A minibinder against a bacterial Gfo/Idh/MocA family oxidoreductase

The surface this binder covers is the edge of a β-sheet in a bacterial Gfo/Idh/MocA family oxidoreductase, along with the adjoining face of the sheet and the helices and loops around it. The third strand of the 63-residue binder pairs with that edge through backbone hydrogen bonds, and its helix lies across the face.

Target sequence: MQIAPLTKSDHKDPMRIGLVGCGRVAEFGYLPAFRQAMGVKLAGVVDINQTRCKEVAPEVPAHESIHALINAGRIDALIISTPTRFHVADARCAAEAGLPALVEKPPGLNVGEASAVHALDPSPWIAFNRRFEPGIRKLKEKVPRDGDIHLRLELHYRKAAWKPFDMQDDALLDLGPHLIDLARWLTGSEILWARALSLQERRAEFEIGLERGNATISCSNNTPYRERFEVKCARGRMTGFYKCGGLLPGIVARFQPNRENPLVRPMVAQLEAFGRAVRGRLDGSPLATTADGLAVMSTIEAVRHSGAMGGVSRSVSSTKA

Starting binder sequence: GDDRKQTYRFYRANGEFVATIDAELDEYGDIEQFLEDDDPDVDFAVLTYLIDRARELLIEVLQ

The two are predicted to dock like this:
């Protein structure tokens, strides 16, 4: 798989991106990422709270609405980073204007909304940004093409550190989309069934069956930052990628005094891939599609049904396009 | 190269190679590790121990 690098003309004529939603993901992720990404530039922002636009992107034109941003005629594509409940409507606005879009996870609140996004033309991409973490991409390179695969996938963080934030998603909806997407992407395998092990507001543990094996998934949004991604192959080899925070502030300050938010690195790569996609350069792209988004939401639905039935395994509907 | 990046190789008492763990303090102040295991019989609890041990060793170097 070869991904062509950005060209000199890409740097001279960057894709002009409008950002809808100036929340914490925009503030700590997209804005710093735009300062580093090649081939794209932030050309306009929208938030229902105009004060947020000035706080987050003071040197970028703010618009009163998504329609005003579109009608100004100065963008080539949209990124939708509003609260989940607005994703379908915002994505529809982009599609009606004929604009490519990148929609933040999850693609909607449920299967019905994810299906509505999937039906849009042009179809947007879904911001499963963990695909762009270098260590996870390295892990994917180590996964064999054939044979049974057994995954252990974990993502934990402290949601309270993101206050104030207009997001009421439980841990399953907040974090599950990334992990479920990785199970599919790392293995190239569709999900056949799901089984809840423990579902709580701030913690979810569940198992999924894949065409090529299984995955145990654990996530929480009330514990210290930690990621764990382990792939065990049929011949017993294991490869894993891990991250954690929690070093003493003095150690961090001594070695990394000017650190950025860890979202920035994968988001820079995602923005660059999106810019290439807007230019029609899709060969080898790791960008997630709406079919991926629908598969994720179908799996979450099965997990919730399993939990309601005492942990009984539930089939996941095929989403193969 | 520097104290922020270490590679740990783990062996059985008989000298048989088990796993390599790369560990580093990344540009965000988090510890990042990558494990490659070459022993099909190593259970998950042993690998969890090795990841934790490599992290502790890196922290000792940073202090």
């Amino acid at each position: 798989m070869q991904i062509a690098p950005l060209t000199k003309s890409d740097h001279k004529d960057p894709m002009r991106i409008g950002l809808v939603g100036c929340g914490r993901v925009a503030e700590f992720g997209y804005l710093p990422a735009f300062r580093q990404a090649m081939g794209v530039k932030l050309a306009g922002v929208v938030d229902i709270n105009q004060t947020r636009c000035k706080e987050v992107a003071p040197e970028v034109p703010a618009h009163e609405s998504i329609h005003a941003l579109i009608n100004a005629g100065r963008i080539d594509a949209l990124i939708i980073s509003t609260p989940t409940r607005f994703h379908v409507a915002d994505a529809r606005c982009a599609a009606e204007a004929g604009l490519p879009a990148l929609v933040e996870k999850p693609p909607g609140l449920n299967v019905g909304e994810a299906s509505a996004v999937h039906a849009l033309d042009p179809s947007p991409w879904i911001a499963f940004n963990r695909r762009f973490e270098p260590g996870i991409r390295k892990l994917k390179e180590k996964v064999p093409r054939d044979g049974d695969i057994h995954l252990r996938l974990e993502l934990h963080y402290r949601k309270a550190a993101w206050k104030p934030f207009d997001m009421q998603d439980d841990a399953l909806l907040d974090l599950g989309p990334h992990l479920i997407d990785l199970a599919r992407w790392l293995t190239g395998s569709e999900i056949l069934w799901a089984r809840a092990l423990s579902l709580q507001e701030r913690r979810a543990e569940f198992e999924i069956g894949l065409e090529r094996g299984n995955a145990t998934i654990s996530c929480s949004n009330n514990t210290p930052y930690r990621e764990r991604f382990e792939v065990k192959c049929a011949r017993g080899r294991m490869t894993g990628f891990y991250k954690c925070g929690g070093l003493l502030p003095g150690i961090v300050a001594r070695f990394q005094p000017n650190r950025e938010n860890p979202l920035v690195r994968p988001m820079v790569a995602q923005l660059e891939a999106f810019g290439r996609a807007v230019r029609g350069r899709l060969d080898g792209s790791p960008l997630a599609t709406t079919a991926d988004g629908l598969a994720v939401m179908s799996t979450i639905e099965a997990v919730r049904h399993s939990g309601a039935m005492g942990g009984v395994s539930r089939s996941v509907s095929s989403t193969k396009a | 190269g520097d104290d922020r990046k270490q590679t740990y190789r783990f062996y059985r008492a008989n000298g048989e190679f088990v796993a390599t763990i790369d560990a580093e303090l990344d540009e965000y102040g988090d510890i990042e590790q990558f494990l490659e295991d070459d022993d099909p019989d190593v259970d998950f609890a042993v690998l969890t121990y090795l990841i934790d041990r490599a992290r502790e060793l890196l922290i000792e170097v940073l202090q």

All structures and outcomes here are computed predictions, and none has been confirmed by experiment. Each variant is built on the best design so far, called the template, and compared with it. Residues numbered up to 63 belong to the binder, and those with three-digit numbers belong to the target.

Variant 1. Let's talk about Y28L. It is predicted to hurt binding badly. In the template, Y28 reaches from a binder loop to lie against target E260, N261, P262 and R265, and hydrogen bonds to the backbone of R265. The leucine variant cannot be placed on the target with confidence, so its contacts are unknown. Leucine probably cannot replace the broad ring and its hydroxyl, and the tyrosine stays.

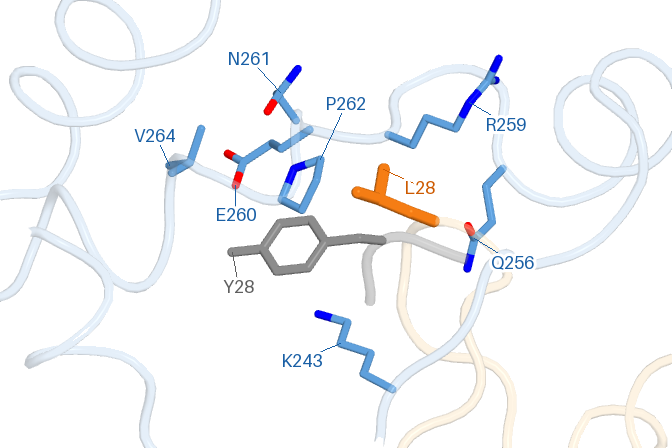
Y28L near target E260, N261 and P262, with the old side chain in gray, the new one in orange and target residues in blue. Throughout, dashed lines are the polar contacts of just the one model drawn; the text counts only contacts that most of the models share.

Variant 2. Our calculations indicate that D37S strongly favors complex formation. At the end of the pairing strand, serine keeps the backbone hydrogen bond to target M238 but gives up the aspartate's packing against it. In the binder helix, F44 gains a backbone hydrogen bond to target R152, and L47 meets E230. Removing a negative charge may help the helix settle near that glutamate, though charge need not be the whole explanation. D37S enters the template.

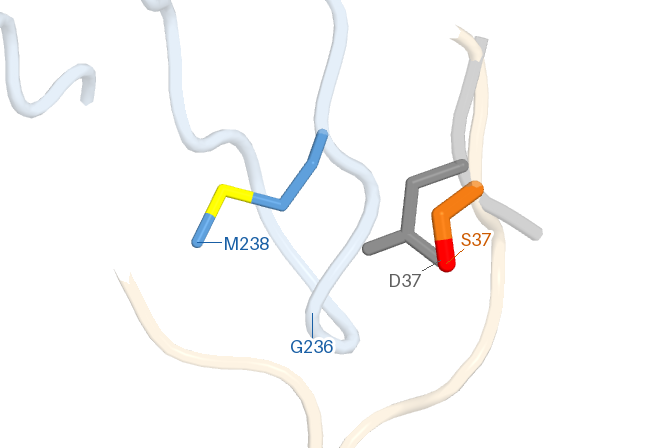
D37S beside target G236 and M238.

Variant 3. After E27G+L35N, the binder shows a large loss in predicted affinity. Loop residue E27 forms a salt bridge with target R265, whereas glycine only grazes Q256. On the pairing strand, N35 keeps the backbone bond to target G240 and adds further contact there, but loses the leucine's packing on M238. Both a charge pair and a hydrophobic contact go, and this variant alone cannot divide the cost between them. Neither edit is kept.

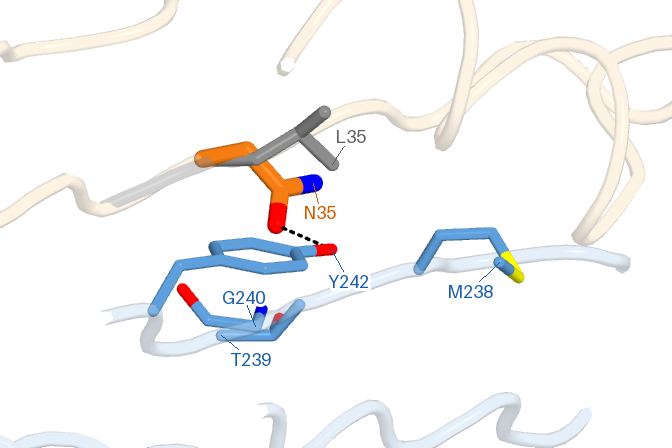
L35N with target M238, T239, G240 and Y242.

Variant 4. Consider F34S+E36W, which is predicted to hurt binding severely. On the pairing strand, F34 fits among target K138 and L139 from a helix and T239 and F241 from the edge strand. Serine leaves that space empty and scarcely reaches G240. Two residues along, tryptophan trades the salt bridge between E36 and target K142 for glancing contact with R237, M238 and T239. Either loss could matter, and the template stays as it is.

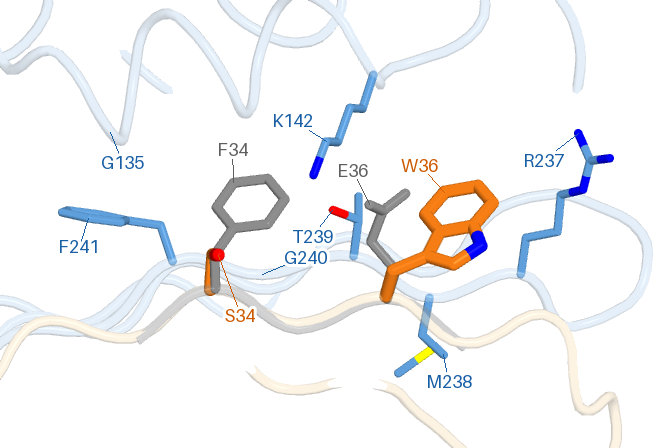
F34S+E36W with target K142 and the stretch from R237 to F241.

Variant 5. The calculations indicate that P40E is about neutral toward complex formation. In the loop after the pairing strand, proline only brushes target R235 and G236. Glutamate rests against R235 but forms no salt bridge, and such a peripheral contact presumably adds little. The template keeps P40.

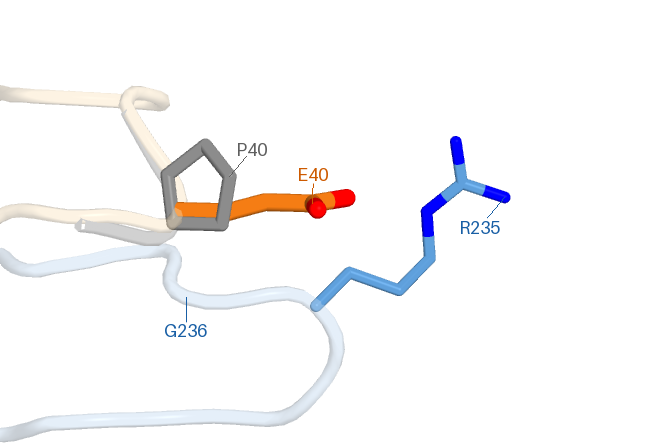
P40E beside target R235 and G236.

Variant 6. With F34S alone, the binder shows a loss in predicted affinity. The ring's contacts with target K138, L139, T239 and F241 again disappear, as does the salt bridge from binder E32 to K243, although E36 gains one with R237. Serine is probably too short to span the gap to the target. The loss is milder than in variant 4, which suggests that E36W adds a cost of its own there. F34 stays.

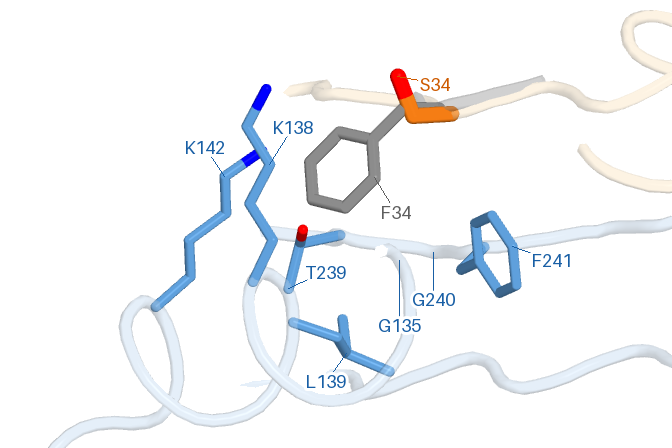
F34S among target K138, L139, T239, G240 and F241.

Variant 7. Now take F34Y. It is predicted to hurt binding. Tyrosine still lies against target K138 and F241 and now touches G135, but it loses L139 and T239. The added hydroxyl may force the rigid ring into a poorer fit, which a new hydrogen bond from binder E36 to T239 does not appear to offset. The edit is dropped.

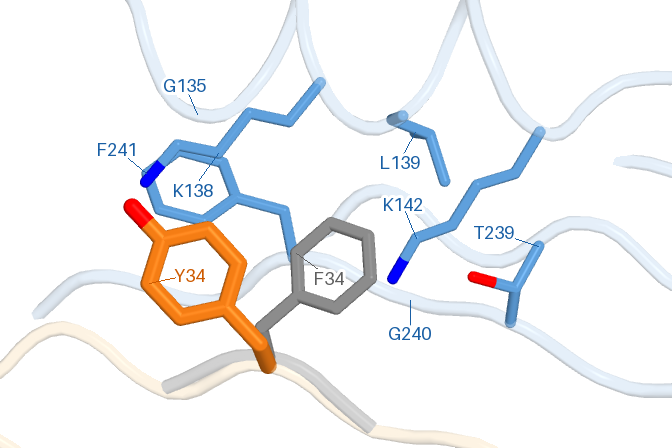
F34Y among target G135, K138, L139, T239 and F241.

Variant 8. By our calculations, S37W leaves complex formation about unchanged. Tryptophan preserves the backbone bond to target M238 and spreads over E230, K232, M238 and T239. Meanwhile, binder L35 loses its contact with M238, and F44 loses both its bond to R152 and its packing on E230. The indole's gains seem to cancel its neighbors' losses, so serine remains in the template.

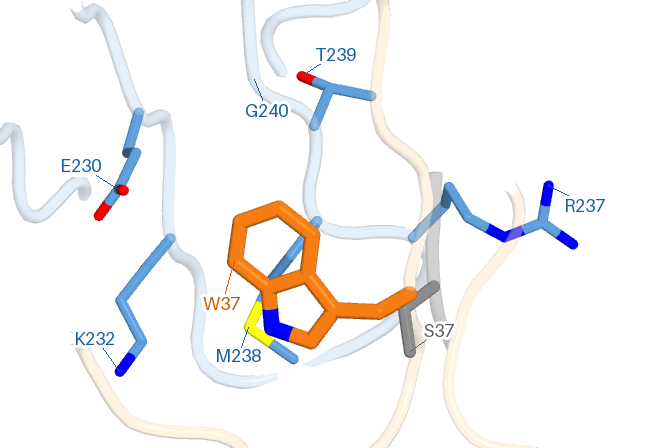
S37W with target E230, K232, M238 and T239.

Variant 9. After L35N alone, predicted affinity falls below the template's. Asparagine keeps the strand pairing with target G240, adds a backbone hydrogen bond to T239 and touches Y242, but it leaves M238. A polar amide is probably a poor substitute for leucine beside that nonpolar methionine. The drop is smaller than in variant 3, implying that E27G also contributes there. L35 is retained.

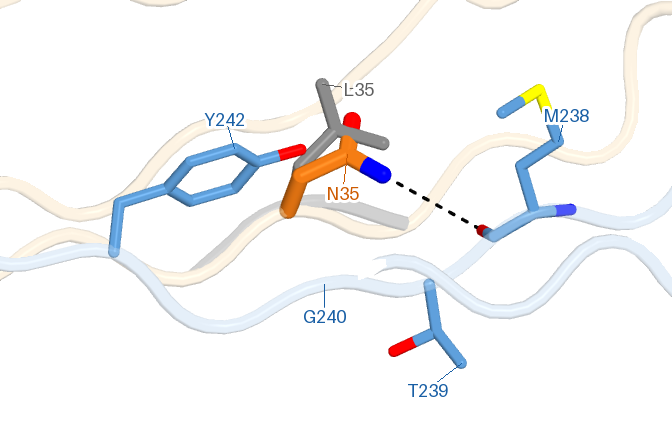
L35N alongside target M238, T239, G240 and Y242.

Variant 10. Let's turn to S37Y, which is predicted to hurt binding badly. Tyrosine keeps the backbone bond to target M238 and packs against that residue. However, binder F44 loses its bond to R152, and both F44 and L47 come away from E230, undoing the helix contacts that arrived with serine. That shift may be the cost. Size alone cannot explain it, since tryptophan is tolerated and spares the L47 contact. S37 stays.

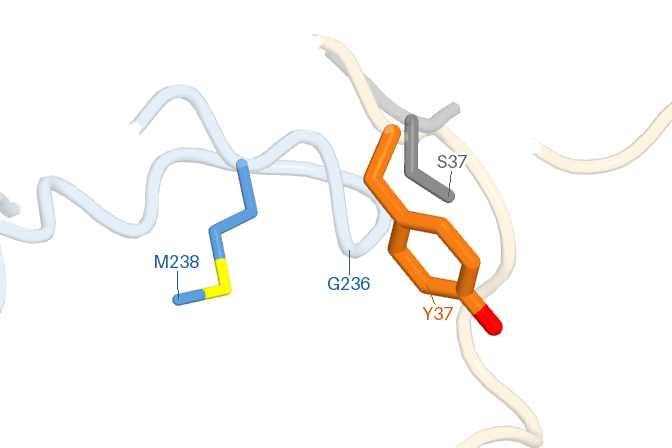
S37Y beside target G236 and M238.

Variant 11. Our calculations find R4S roughly neutral toward complex formation. Near the binder's N-terminus, either side chain rests on target F255, so the arginine's length and charge seem dispensable. The salt bridge from binder E32 to target K243 also disappears, without evident penalty. The template keeps R4.

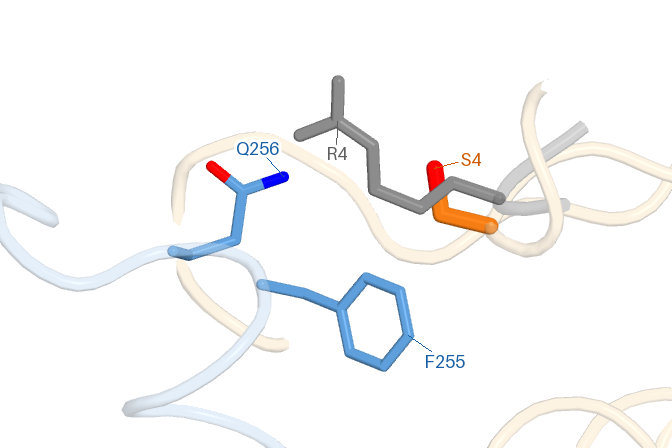
R4S beside target F255 and Q256.

Variant 12. After R55W, the binder shows a large loss in computed affinity. From the binder helix, arginine only skims target C244, and tryptophan finds no consistent partner. Elsewhere, binder T48 and D52 gain contacts with target Y242, while D26 and F44 lose backbone bonds to Q256 and R152, and D30 leaves Y225. The bulky ring may change how the helix sits, but its direct contacts do not explain the result. The edit is not kept.

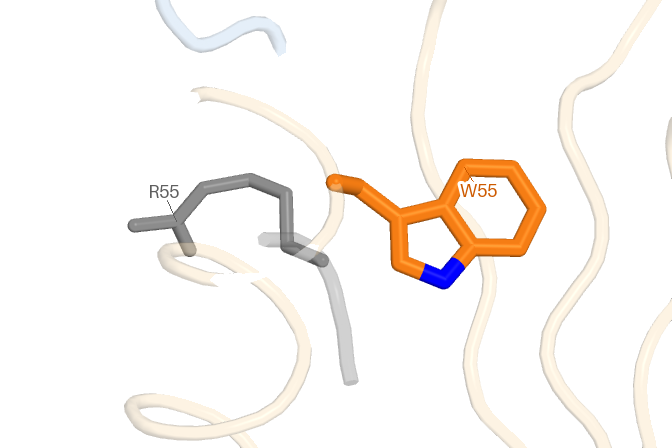
R55W, with the old binder laid onto the new pose and no target residue close enough to draw.

Variant 13. Let's look at D30N+I51V. The pair is predicted to help binding. At the start of the pairing strand, N30 keeps the contacts with target Y225 and C244, adds K243 and gives up the aspartate's salt bridge to R259. In the helix, the smaller V51 still rests on target Y242. Binder D26 also loses its backbone bond to Q256. These contacts offer no clear reason for the gain, and neither edit can be credited alone. Both enter the template.

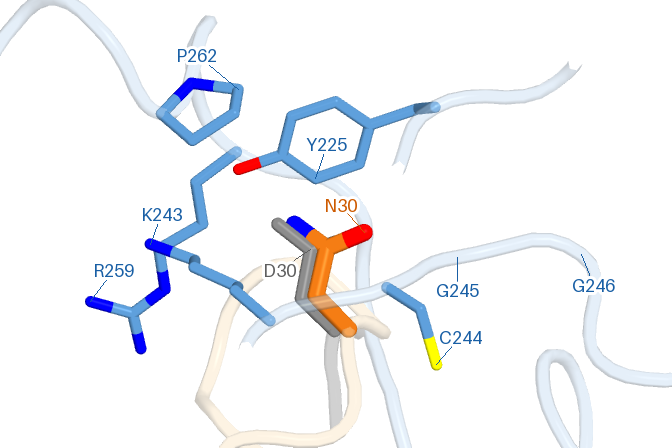
D30N with target Y225, K243, C244 and R259.

Variant 14. The calculations indicate that L47A favors complex formation. Leucine reaches from the helix to target E230 and M238, whereas alanine touches only M238. With it, the backbones of binder P40 and V42 gain hydrogen bonds to target K232, and L35 picks up Y242. The smaller side chain plausibly lets the helix and the preceding loop sit closer to the sheet. L47A is carried forward.

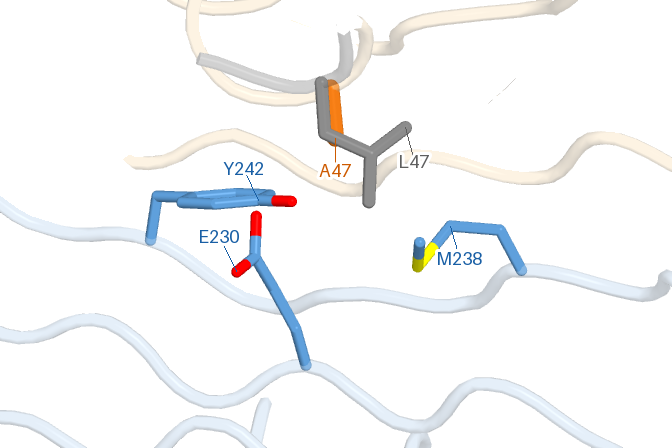
L47A with target E230, M238 and Y242.

Variant 15. After D39Q, predicted affinity is about level with the template's. Both residues at this loop position make only faint contact with target K232 and G236, which may be why the swap matters little. Binder D38 loses a salt bridge to R237, and A47 and I59 slip off M238 and L247, at no apparent cost. D39 stays.

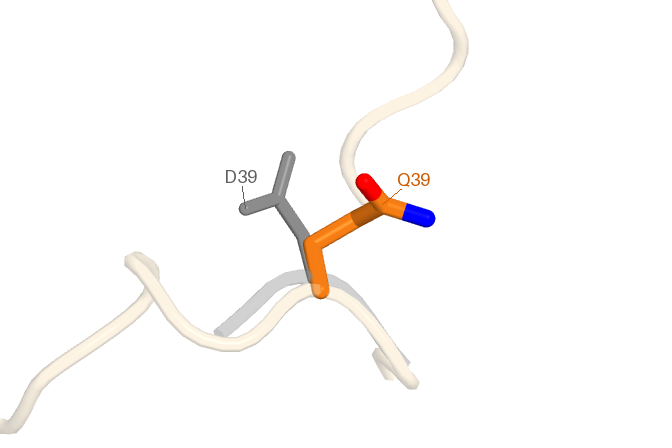
D39Q, with no target residue near enough to draw.

Variant 16. Consider F34Q, which is predicted to leave binding about the same. Of the ring's target partners, glutamine keeps only F241, while binder E36 gains packing on K142 and a hydrogen bond to T239. Glutamine may offer reach that serine lacks and flexibility that tyrosine lacks. Those edits were made on an earlier template, however, and the contacts do not settle the difference. The template keeps F34.

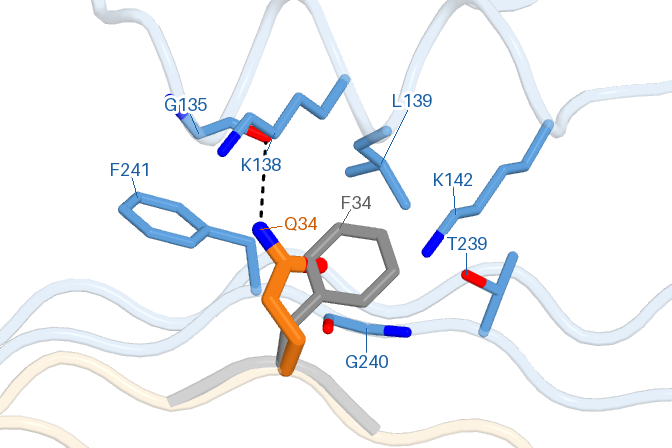
F34Q among target K138, L139, K142, T239 and F241.

The best design overall is variant 14, which carries D30N+D37S+L47A+I51V. Its modelled interface is confident, and it is predicted to bind far better than the starting design.

Final binder sequence: GDDRKQTYRFYRANGEFVATIDAELDEYGNIEQFLESDDPDVDFAVATYLVDRARELLIEVLQ

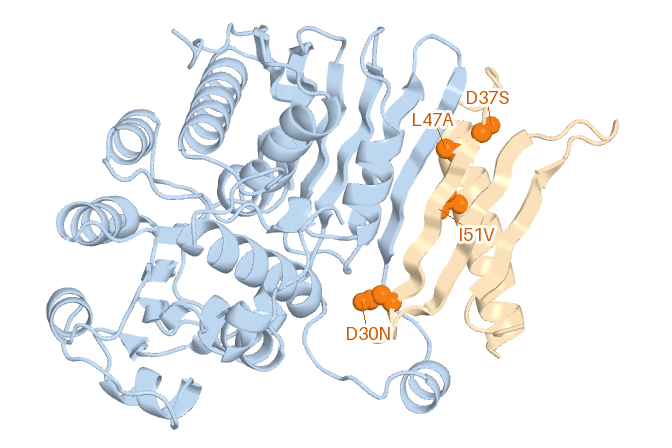
The whole final complex, with the target in pale blue, the binder in pale orange and the side chains that differ from the start as orange spheres.

For this target, the predictions favor a binder that extends the sheet, with the backbones of binder residues 31, 33, 35 and 37 paired to target C244, Y242, G240 and M238. Along that strand, they favor a nonpolar leucine at 35 against M238 and probably a glutamate at 36 facing K142. Phenylalanine suits position 34 between the target's helix and sheet, with glutamine tolerated in the final background. At 37, serine does far better than aspartate or tyrosine, and tryptophan only matches it. In the loop before the strand, they favor tyrosine at 28 against P262 and R265, and probably glutamate at 27.

On the binder helix, the predictions favor a small alanine at 47 over M238, and valine at 51 when it comes with asparagine at 30. Positions 4, 39 and 40 tolerate the edits tried. Besides aspartate or tyrosine at 37, the side chains the predictions argue against are leucine at 28, serine or tyrosine at 34, asparagine at 35 and tryptophan at 55, and less directly glycine at 27 and tryptophan at 36.